Researcher: The target is an AAA family ATPase from Actinomycetes, possibly a single domain of it: MELWERSGALDLLGDLLRESARGGRVAVVAGEAGIGKSVLVTEFVRRCGPAAWALWGGCDRLITPRALGPLHDIGRQTRGVLAKRLNAGAAQEELFTAFLDEISGPPQRARPVVVVEDAHWADEATLDWLIWSGRRIGRIPVLLVVTYRDDEVGVEHPLRGALATLPGAITRRVSLSPLSRECVANQAYRTGRVRSWSIGCPAATRCW

The starting design is a 77-residue minibinder: MLDFEELLDLAEDDPEGVYELLIALFEEEFGEDFDPDEFEEIFWELYEYRGGYGYLFIIRYRYRDEFDRVLERLRRR

Folding the sequences together gives this model.
């Protein structure tokens, strides 16, 4: 898949990663379902290679999702105190502190890049975690990337309030729009080309 | 019923085996519409960064609807 129309977004993420050496940064990646948010973030992490310690978490639309899904995902990847405290049923603030401690641990060559996918499905505890973290990551070298579907977040959606608490000085918004060739809007979202890679998206305009 | 958490548990012990299973299930469910080359890229290029099963998170969130259908197929076994 060609990513040339996303080069500005990739450059912005790269700038934020570089700036995060002096203190945490937040990228908020918004766009409609199927517009390529996850592809953008995956490509960004791929380009960083070993310079990024990517920790991937996601929100889920399950009827009764376990609270703090992203922290459970992240804990499986850090394999330390956060995971132990999650398994022990520790209180929320203890979990949030464990998360922050693990990504602030001994000097590392790789910059922690914490990805929170599909935050529009975040449960209340996950939103509390984002708010709590946003007030605190500015002092540690980390990049937080939050994706969400803006067509699923109306004016009263709780994610909107949580994102509004993120410090403006360390937060950048990336809004993805359809690629310049919208001729296959219903089918361009995933496949373009191909049996090409994107499941269910026939060619015409490369999409992510 | 195999859910994503159970798949992660399996992959902690056998990440390559779960990857092979996932490829087979995607091929079975989507046939000609599935191109495994990007999955292979995700698996091999990201494997070093994720401690063996990080690819599952990428595939899960990048292809969420397709992944859900594959999980449903596993449930029918």
């Amino acid at each position: 898949m060609e990513l040339w129309e996303r080069s500005g977004a990739l450059d912005l993420l790269g700038d934020l990663l570089r700036e995060s050496a002096r203190g945490g940064r937040v990228a908020v990646v918004a766009g409609e379902a199927g517009i390529g948010k996850s592809v953008l973030v995956t490509e960004f992490v791929r380009r960083c290679g070993p310079a990024a310690w990517a920790l991937w978490g996601g929100c889920d639309r399950l009827i009764t999702p376990r609270a703090l899904g992203p922290l459970h995902d992240i804990g499986r990847q850090t394999r330390g105190v956060l995971a132990k405290r999650l398994n022990a049923g520790a209180a929320q603030e203890e979990l949030f502190t464990a998360f922050l401690d693990e990504i602030s641990g001994p000097p590392q060559r790789a910059r922690p890049v914490v990805v929170v996918e599909d935050a529009h499905w975040a449960d209340e505890a996950t939103l509390d975690w984002l708010i709590w973290s946003g007030r605190r990551i500015g002092r540690i070298p980390v990049l937080l990337v939050v994706t969400y579907r803006d067509d699923e977040v109306g004016v009263e959606h709780p994610l909107r309030g949580a994102l509004a608490t993120l410090p403006g000085a360390i937060t950048r918004r990336v809004s993805l729009s359809p690629l310049s060739r919208e001729c296959v809007a219903n089918q361009a979202y995933r496949t373009g080309r191909v049996r090409s890679w994107s499941i269910g998206c026939p060619a015409a305009t490369r999409c992510w | 019923m195999l859910d994503f958490e159970e798949l992660l548990d399996l992959a902690e012990d056998d990440p390559e085996g779960v990857y092979e299973l996932l490829i087979a299930l995607f091929e079975e469910e989507f046939g000609e519409d599935f191109d495994p080359d990007e999955f292979e890229e995700i698996f091999w290029e990201l494997y070093e960064y994720r401690g063996g099963y990080g690819y599952l998170f990428i595939i899960r969130y990048r292809y969420r609807d397709e992944f859900d259908r594959v999980l449903e197929r596993l449930r029918r076994r």

Where does it sit?

Modeller: Across helices and strands around the target's W56, a patch bordered by acidic D60, D73 and D118 and basic R46 and R76. The binder's fourth helix covers the middle, with its first and third helices alongside. Every structure and outcome here is computed, and none is measured.

Researcher: I'm worried R62->Y/D65->R might wreck binding. Should I be?

Modeller: Yes, binding is predicted to worsen sharply. In the parent, the best design so far, binder R62 grazes target S38, V39 and T42, while binder D65 forms a salt bridge with target R61. The variant has no reliable pose. Charge reversal beside that arginine may contribute, but the edits aren't separated.

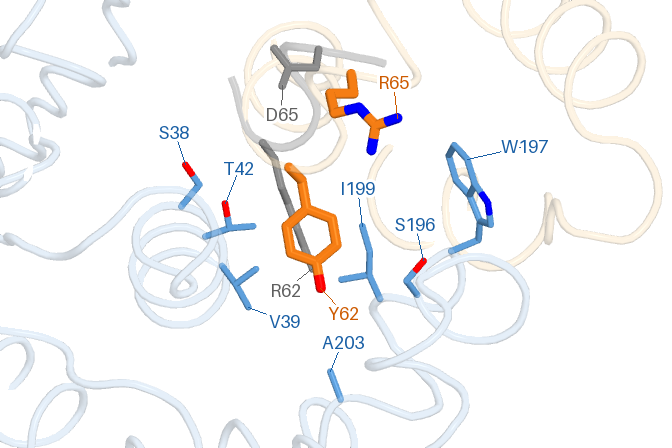
R62->Y/D65->R near target S38, V39, T42 and W197, with old side chains gray, new ones orange and target residues blue. Only one of the repeated predictions is pictured each time, with dashes for its possible hydrogen bonds; a bond that most other predictions lack is treated as absent in the text.

Researcher: What does Y49->N/F57->N do to the strength of the complex?

Modeller: It is predicted to weaken it greatly, leaving the placement uncertain. Binder Y49 has no stable contact, but F57 rests against target W56, D73 and Q77. A small, polar asparagine probably can't replace that ring, though either edit could be responsible.

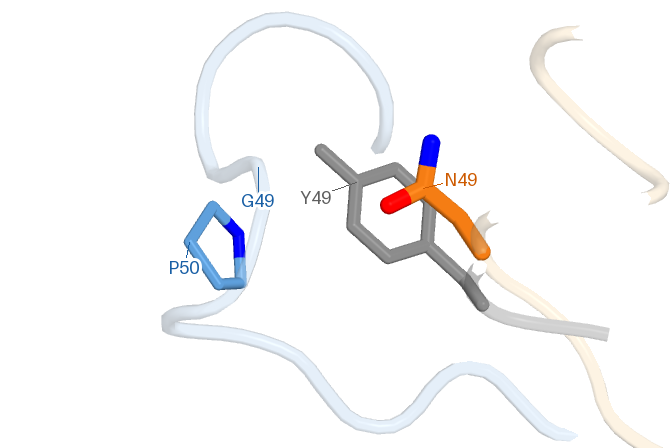
Y49->N beside target G49 and P50.

Researcher: For E38->R/D65->A, which way does binding move?

Modeller: Downward in the prediction, with no dependable pose. Binder E38 lies against target W197, and alanine at binder position 65 cannot keep the salt bridge to target R61. Either change could matter.

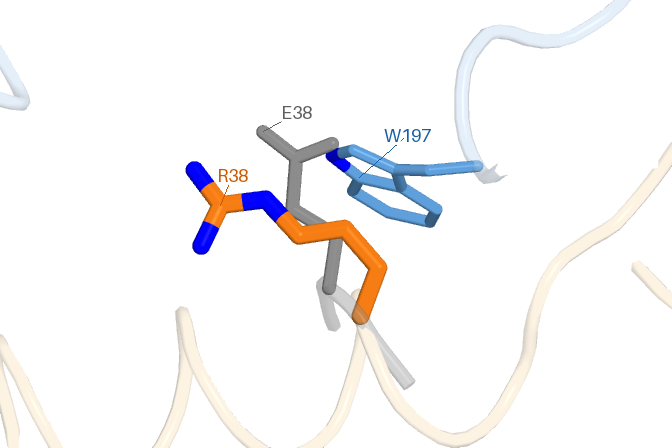
E38->R beside target W197.

Researcher: Characterise the binding outcome of R64->P.

Modeller: Severely impaired predicted binding, without a settled pose. Binder R64 pairs with target D60 and D118, hydrogen-bonds to the backbone of C59 and leans on W121. Proline offers neither charge nor a hydrogen-bond donor, and may also distort the fourth helix.

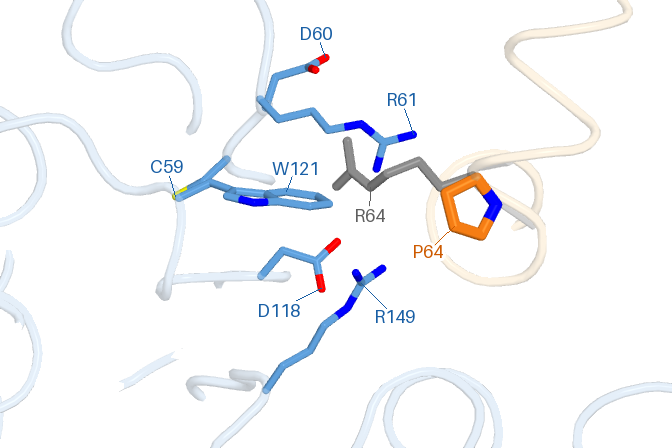
R64->P among target C59, D60, D118 and W121.

Researcher: Should I worry about L46->V?

Modeller: Yes, binding is expected to worsen, and the pose becomes doubtful. Binder L46 only brushes target V45, so contacts explain little. Valine is shorter and less suited to helices, which might unsettle the third helix.

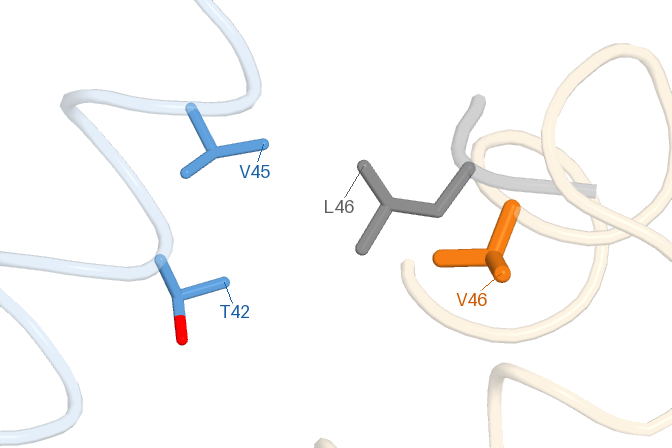
L46->V near target T42 and V45.

Researcher: What does F30->M do to the complex's strength?

Modeller: Nothing notable is predicted. Neither side chain, in the binder's second helix, makes lasting contact with the target. The pose shifts and binder R50 gains a hydrogen bond to the backbone of target A52, without evident benefit. The parent stays.

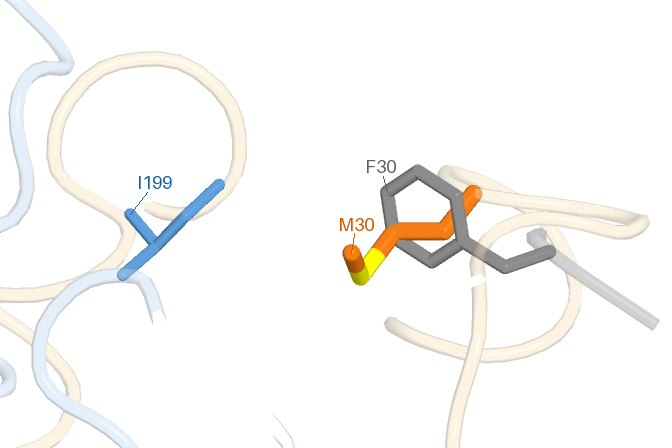
F30->M with target I199.

Researcher: In which direction does R50->I/L71->F take binding?

Modeller: Upward: predicted binding improves, and this becomes the parent. Binder R50 skims target V45, Q77 and R79, whereas isoleucine skims V45 and A54. Binder position 71 stays off the interface. As the pose shifts, binder E12 trades target R76 for R79, and binder E5 leaves both its salt bridge with target R66 and its unfavorable closeness to D73. Removing a positive charge near target R79 may help, but neither edit can be credited alone.

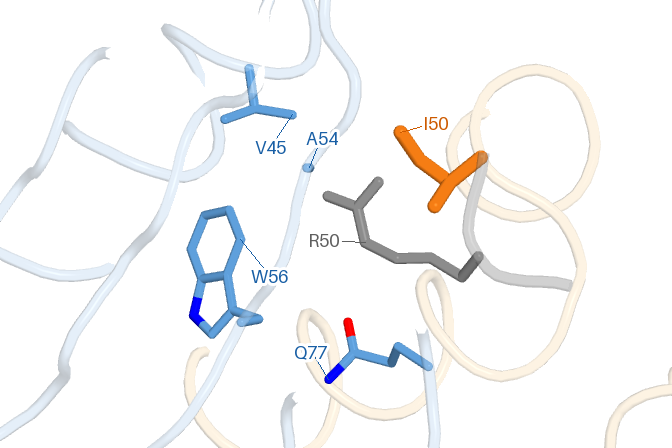
R50->I near target V45, A54, W56 and Q77.

Researcher: How would you characterise L46->D?

Modeller: Heavily impaired binding in the model, with no trustworthy placement. Binder L46 now lightly touches target T42 and R46. Aspartate might seem a match for that arginine, but like valine it is shorter than leucine and a poorer helix former, which may matter more.

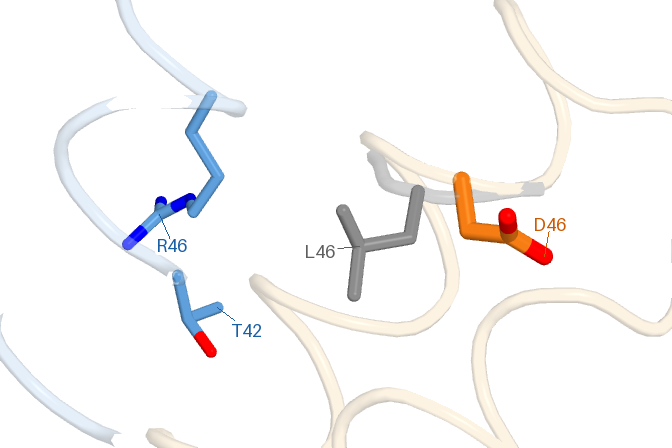
L46->D beside target T42 and R46.

Researcher: Could F34->V/F57->Q wreck binding?

Modeller: Yes, a large loss is predicted, and no clear pose emerges. Binder F34 is in a loop with no regular target contact, while F57 now lies against target D73, R76 and Q77. Glutamine lacks its broad, flat face, though the loop edit could also disturb the fold.

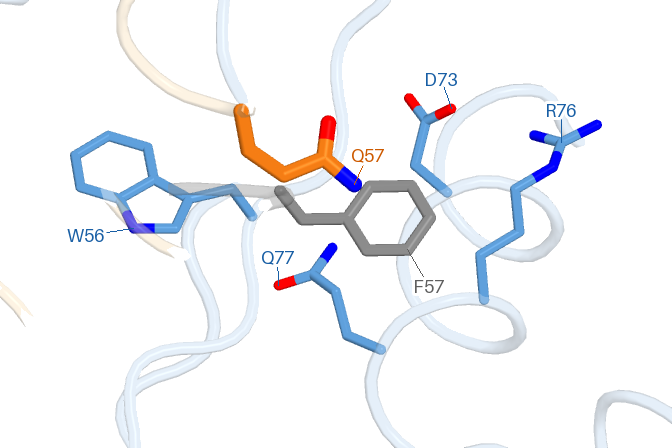
F57->Q among target W56, D73, R76 and Q77.

Researcher: What does E5->K do to the strength of the complex?

Modeller: It weakens it greatly in the prediction, leaving the pose unresolved. E5, in the binder's first helix, forms a salt bridge with target R76. Lysine presumably turns that attraction into repulsion.

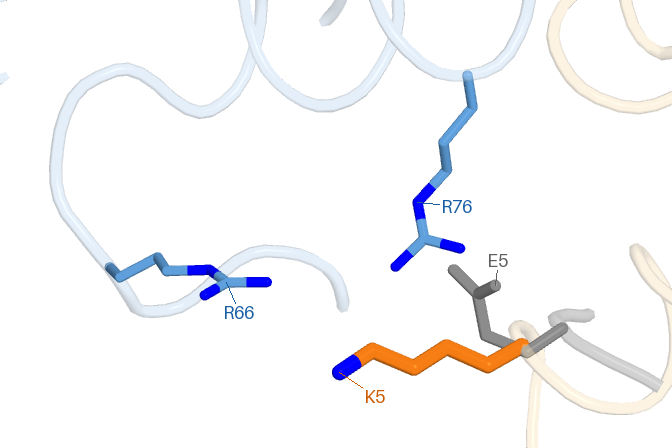
E5->K near target R66 and R76.

Researcher: Which way does binding go with D9->I?

Modeller: Steeply downward, as modelled, with no convincing pose. Binder D9 makes only glancing contact with target R76 in this parent, too little to explain the drop. Its negative charge may still help near that arginine.

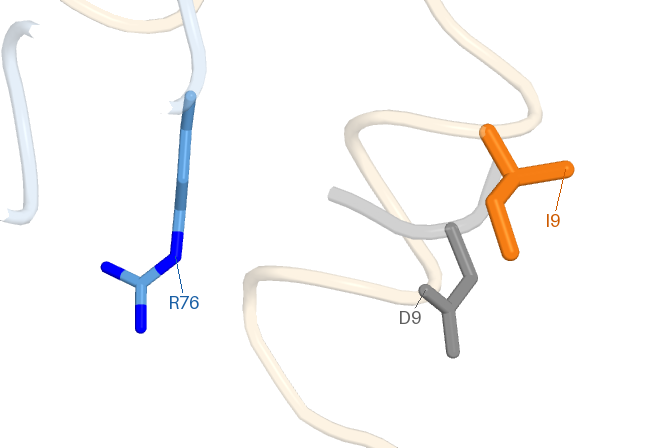
D9->I beside target R76.

Researcher: Characterise the outcome of E32->F/R62->L.

Modeller: Much poorer predicted binding, and an uncertain placement. Binder E32 is a loop residue without a consistent target contact, while R62 now packs against target V39 and T42. Leucine may lack the reach for that, but the loop edit clouds the interpretation.

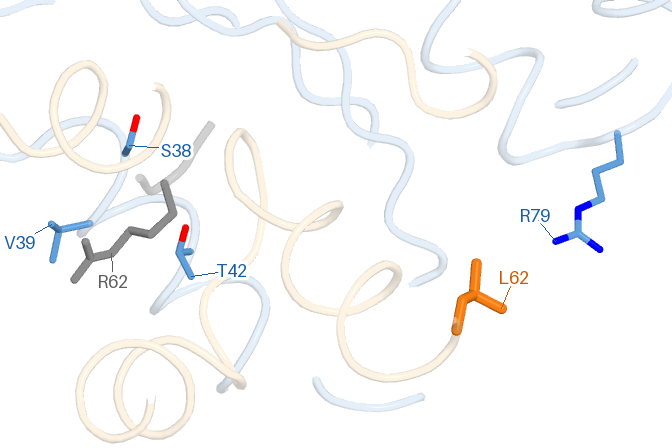
R62->L near target S38, V39 and T42.

Researcher: I'm worried about R60->Y. Should I be?

Modeller: Yes, binding is expected to fall sharply, with no reliable pose. Binder R60 forms a salt bridge with target D60. Neutral tyrosine cannot, which probably accounts for the loss.

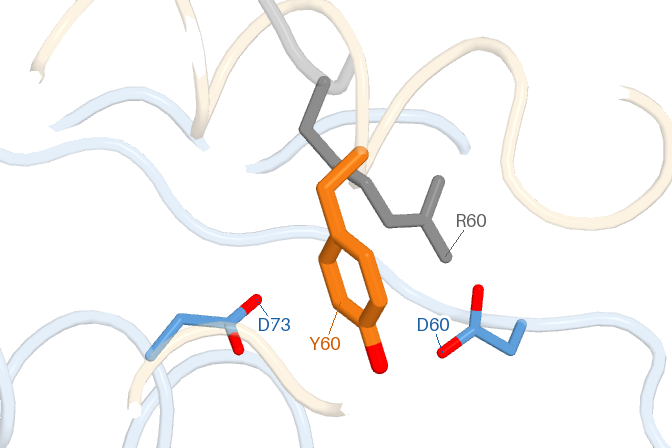
R60->Y near target D60 and D73.

Researcher: How does R64->K affect the complex's strength?

Modeller: It is predicted to weaken it drastically, and the pose is undetermined. Lysine keeps the charge, but lacks the flat guanidinium group with which binder R64 engages target D60, D118 and the C59 backbone beside W121. Taken with the proline result, this suggests a need for arginine's shape and hydrogen bonding as well as charge.

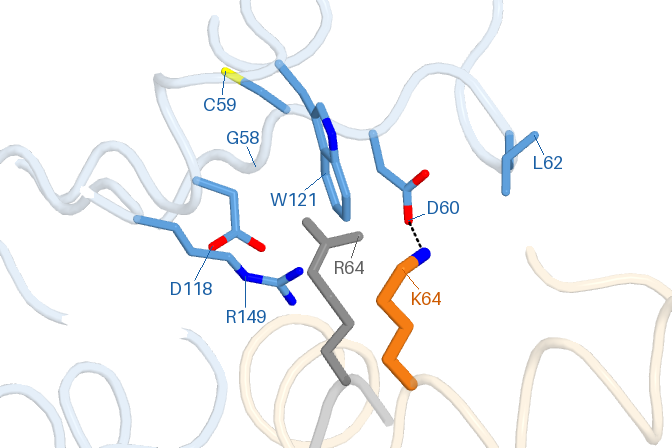
R64->K among target C59, D60, D118 and W121.

Researcher: And the direction of any change with F57->L?

Modeller: Far downward in the prediction, with no firm placement. Leucine is hydrophobic too, but apparently can't match the binder's ring against target D73, R76 and Q77. This isolates position 57, and fits the results for the pairs containing asparagine or glutamine there.

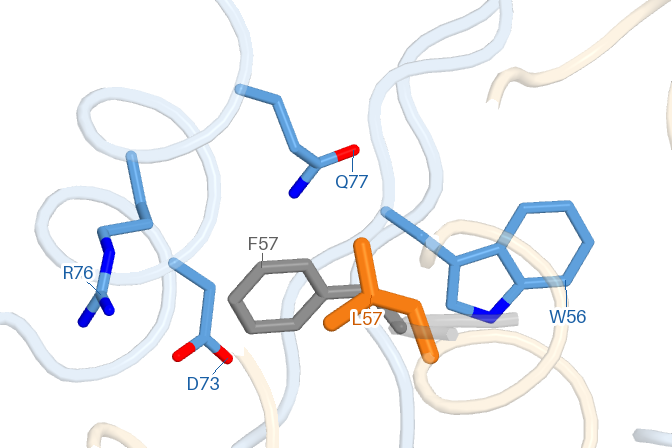
F57->L among target W56, D73, R76 and Q77.

Researcher: Characterise the binding outcome of E45->D.

Modeller: Improved predicted binding, so it becomes the parent. Both acids, in the binder's third helix, form a salt bridge with target R46. Binder L46 now packs against that arginine too, while binder L8 loses its packing on target R76. The shorter acid may draw the third helix closer.

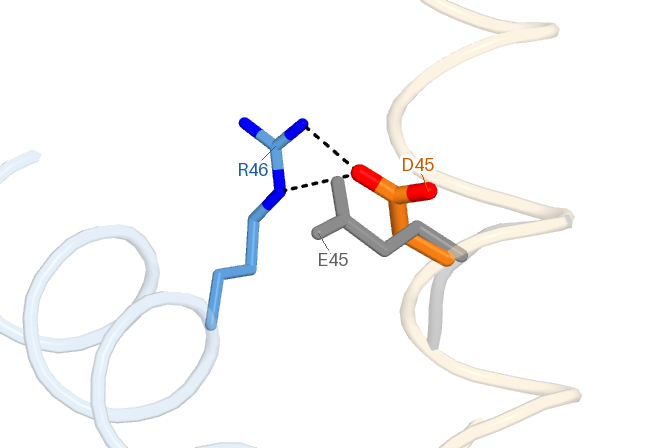
E45->D beside target R46.

Researcher: Might Y53->V wreck binding?

Modeller: No, it is predicted to enhance it, and the edit is kept. Binder Y53, in the fourth helix, lies against target R76 and R79, whereas valine contacts Q77. The smaller side chain may leave those arginines freer to pair with the binder's acids.

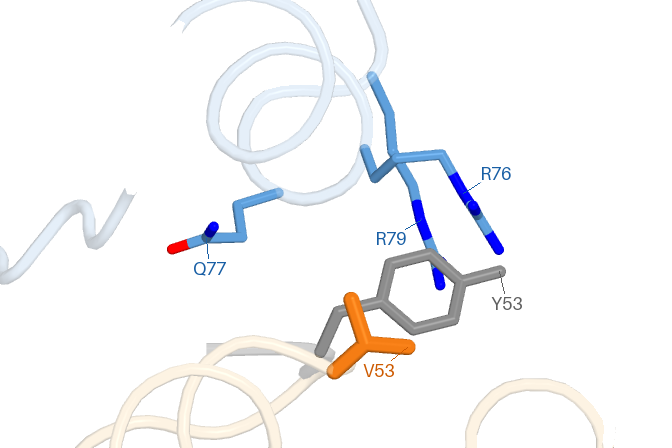
Y53->V near target R76, Q77 and R79.

Researcher: Which design is best overall?

Modeller: That one, carrying E45->D/R50->I/Y53->V/L71->F. It has a confidently modelled interface and far better predicted binding than the start. Its sequence is: MLDFEELLDLAEDDPEGVYELLIALFEEEFGEDFDPDEFEEIFWDLYEYIGGVGYLFIIRYRYRDEFDRVFERLRRR

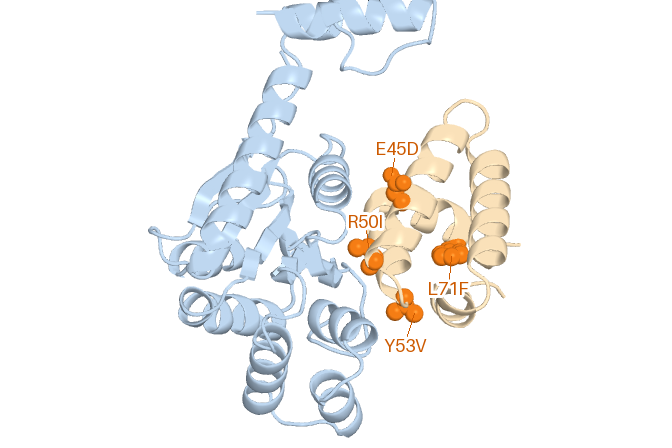
The final complex, with the target pale blue, the binder pale orange and side chains that differ from the start as orange spheres.

Researcher: So what does this target want from a binder?

Modeller: The predictions favor a fourth helix with phenylalanine at 57 against target D73, R76 and Q77, and arginines at 60 and 64 for the acidic patch of target D60 and D118. Binder Y61 packs on target W56 and hydrogen-bonds to D73 and the G58 backbone, while binder I58 and R62 meet target T42, though none of those three is tested alone.

Around this core, they favor acids facing the target's arginines: binder E5 for R76, E12 for R79, and E41 and D45 for R46. They also favor keeping binder D9 and L46, a compact valine at 53 and, as a pair, I50 and F71.

They argue against reversing the charge at binder position 5, neutralising 9 or 60, or shortening 46, and even against conservative swaps such as leucine at 57 or lysine at 64.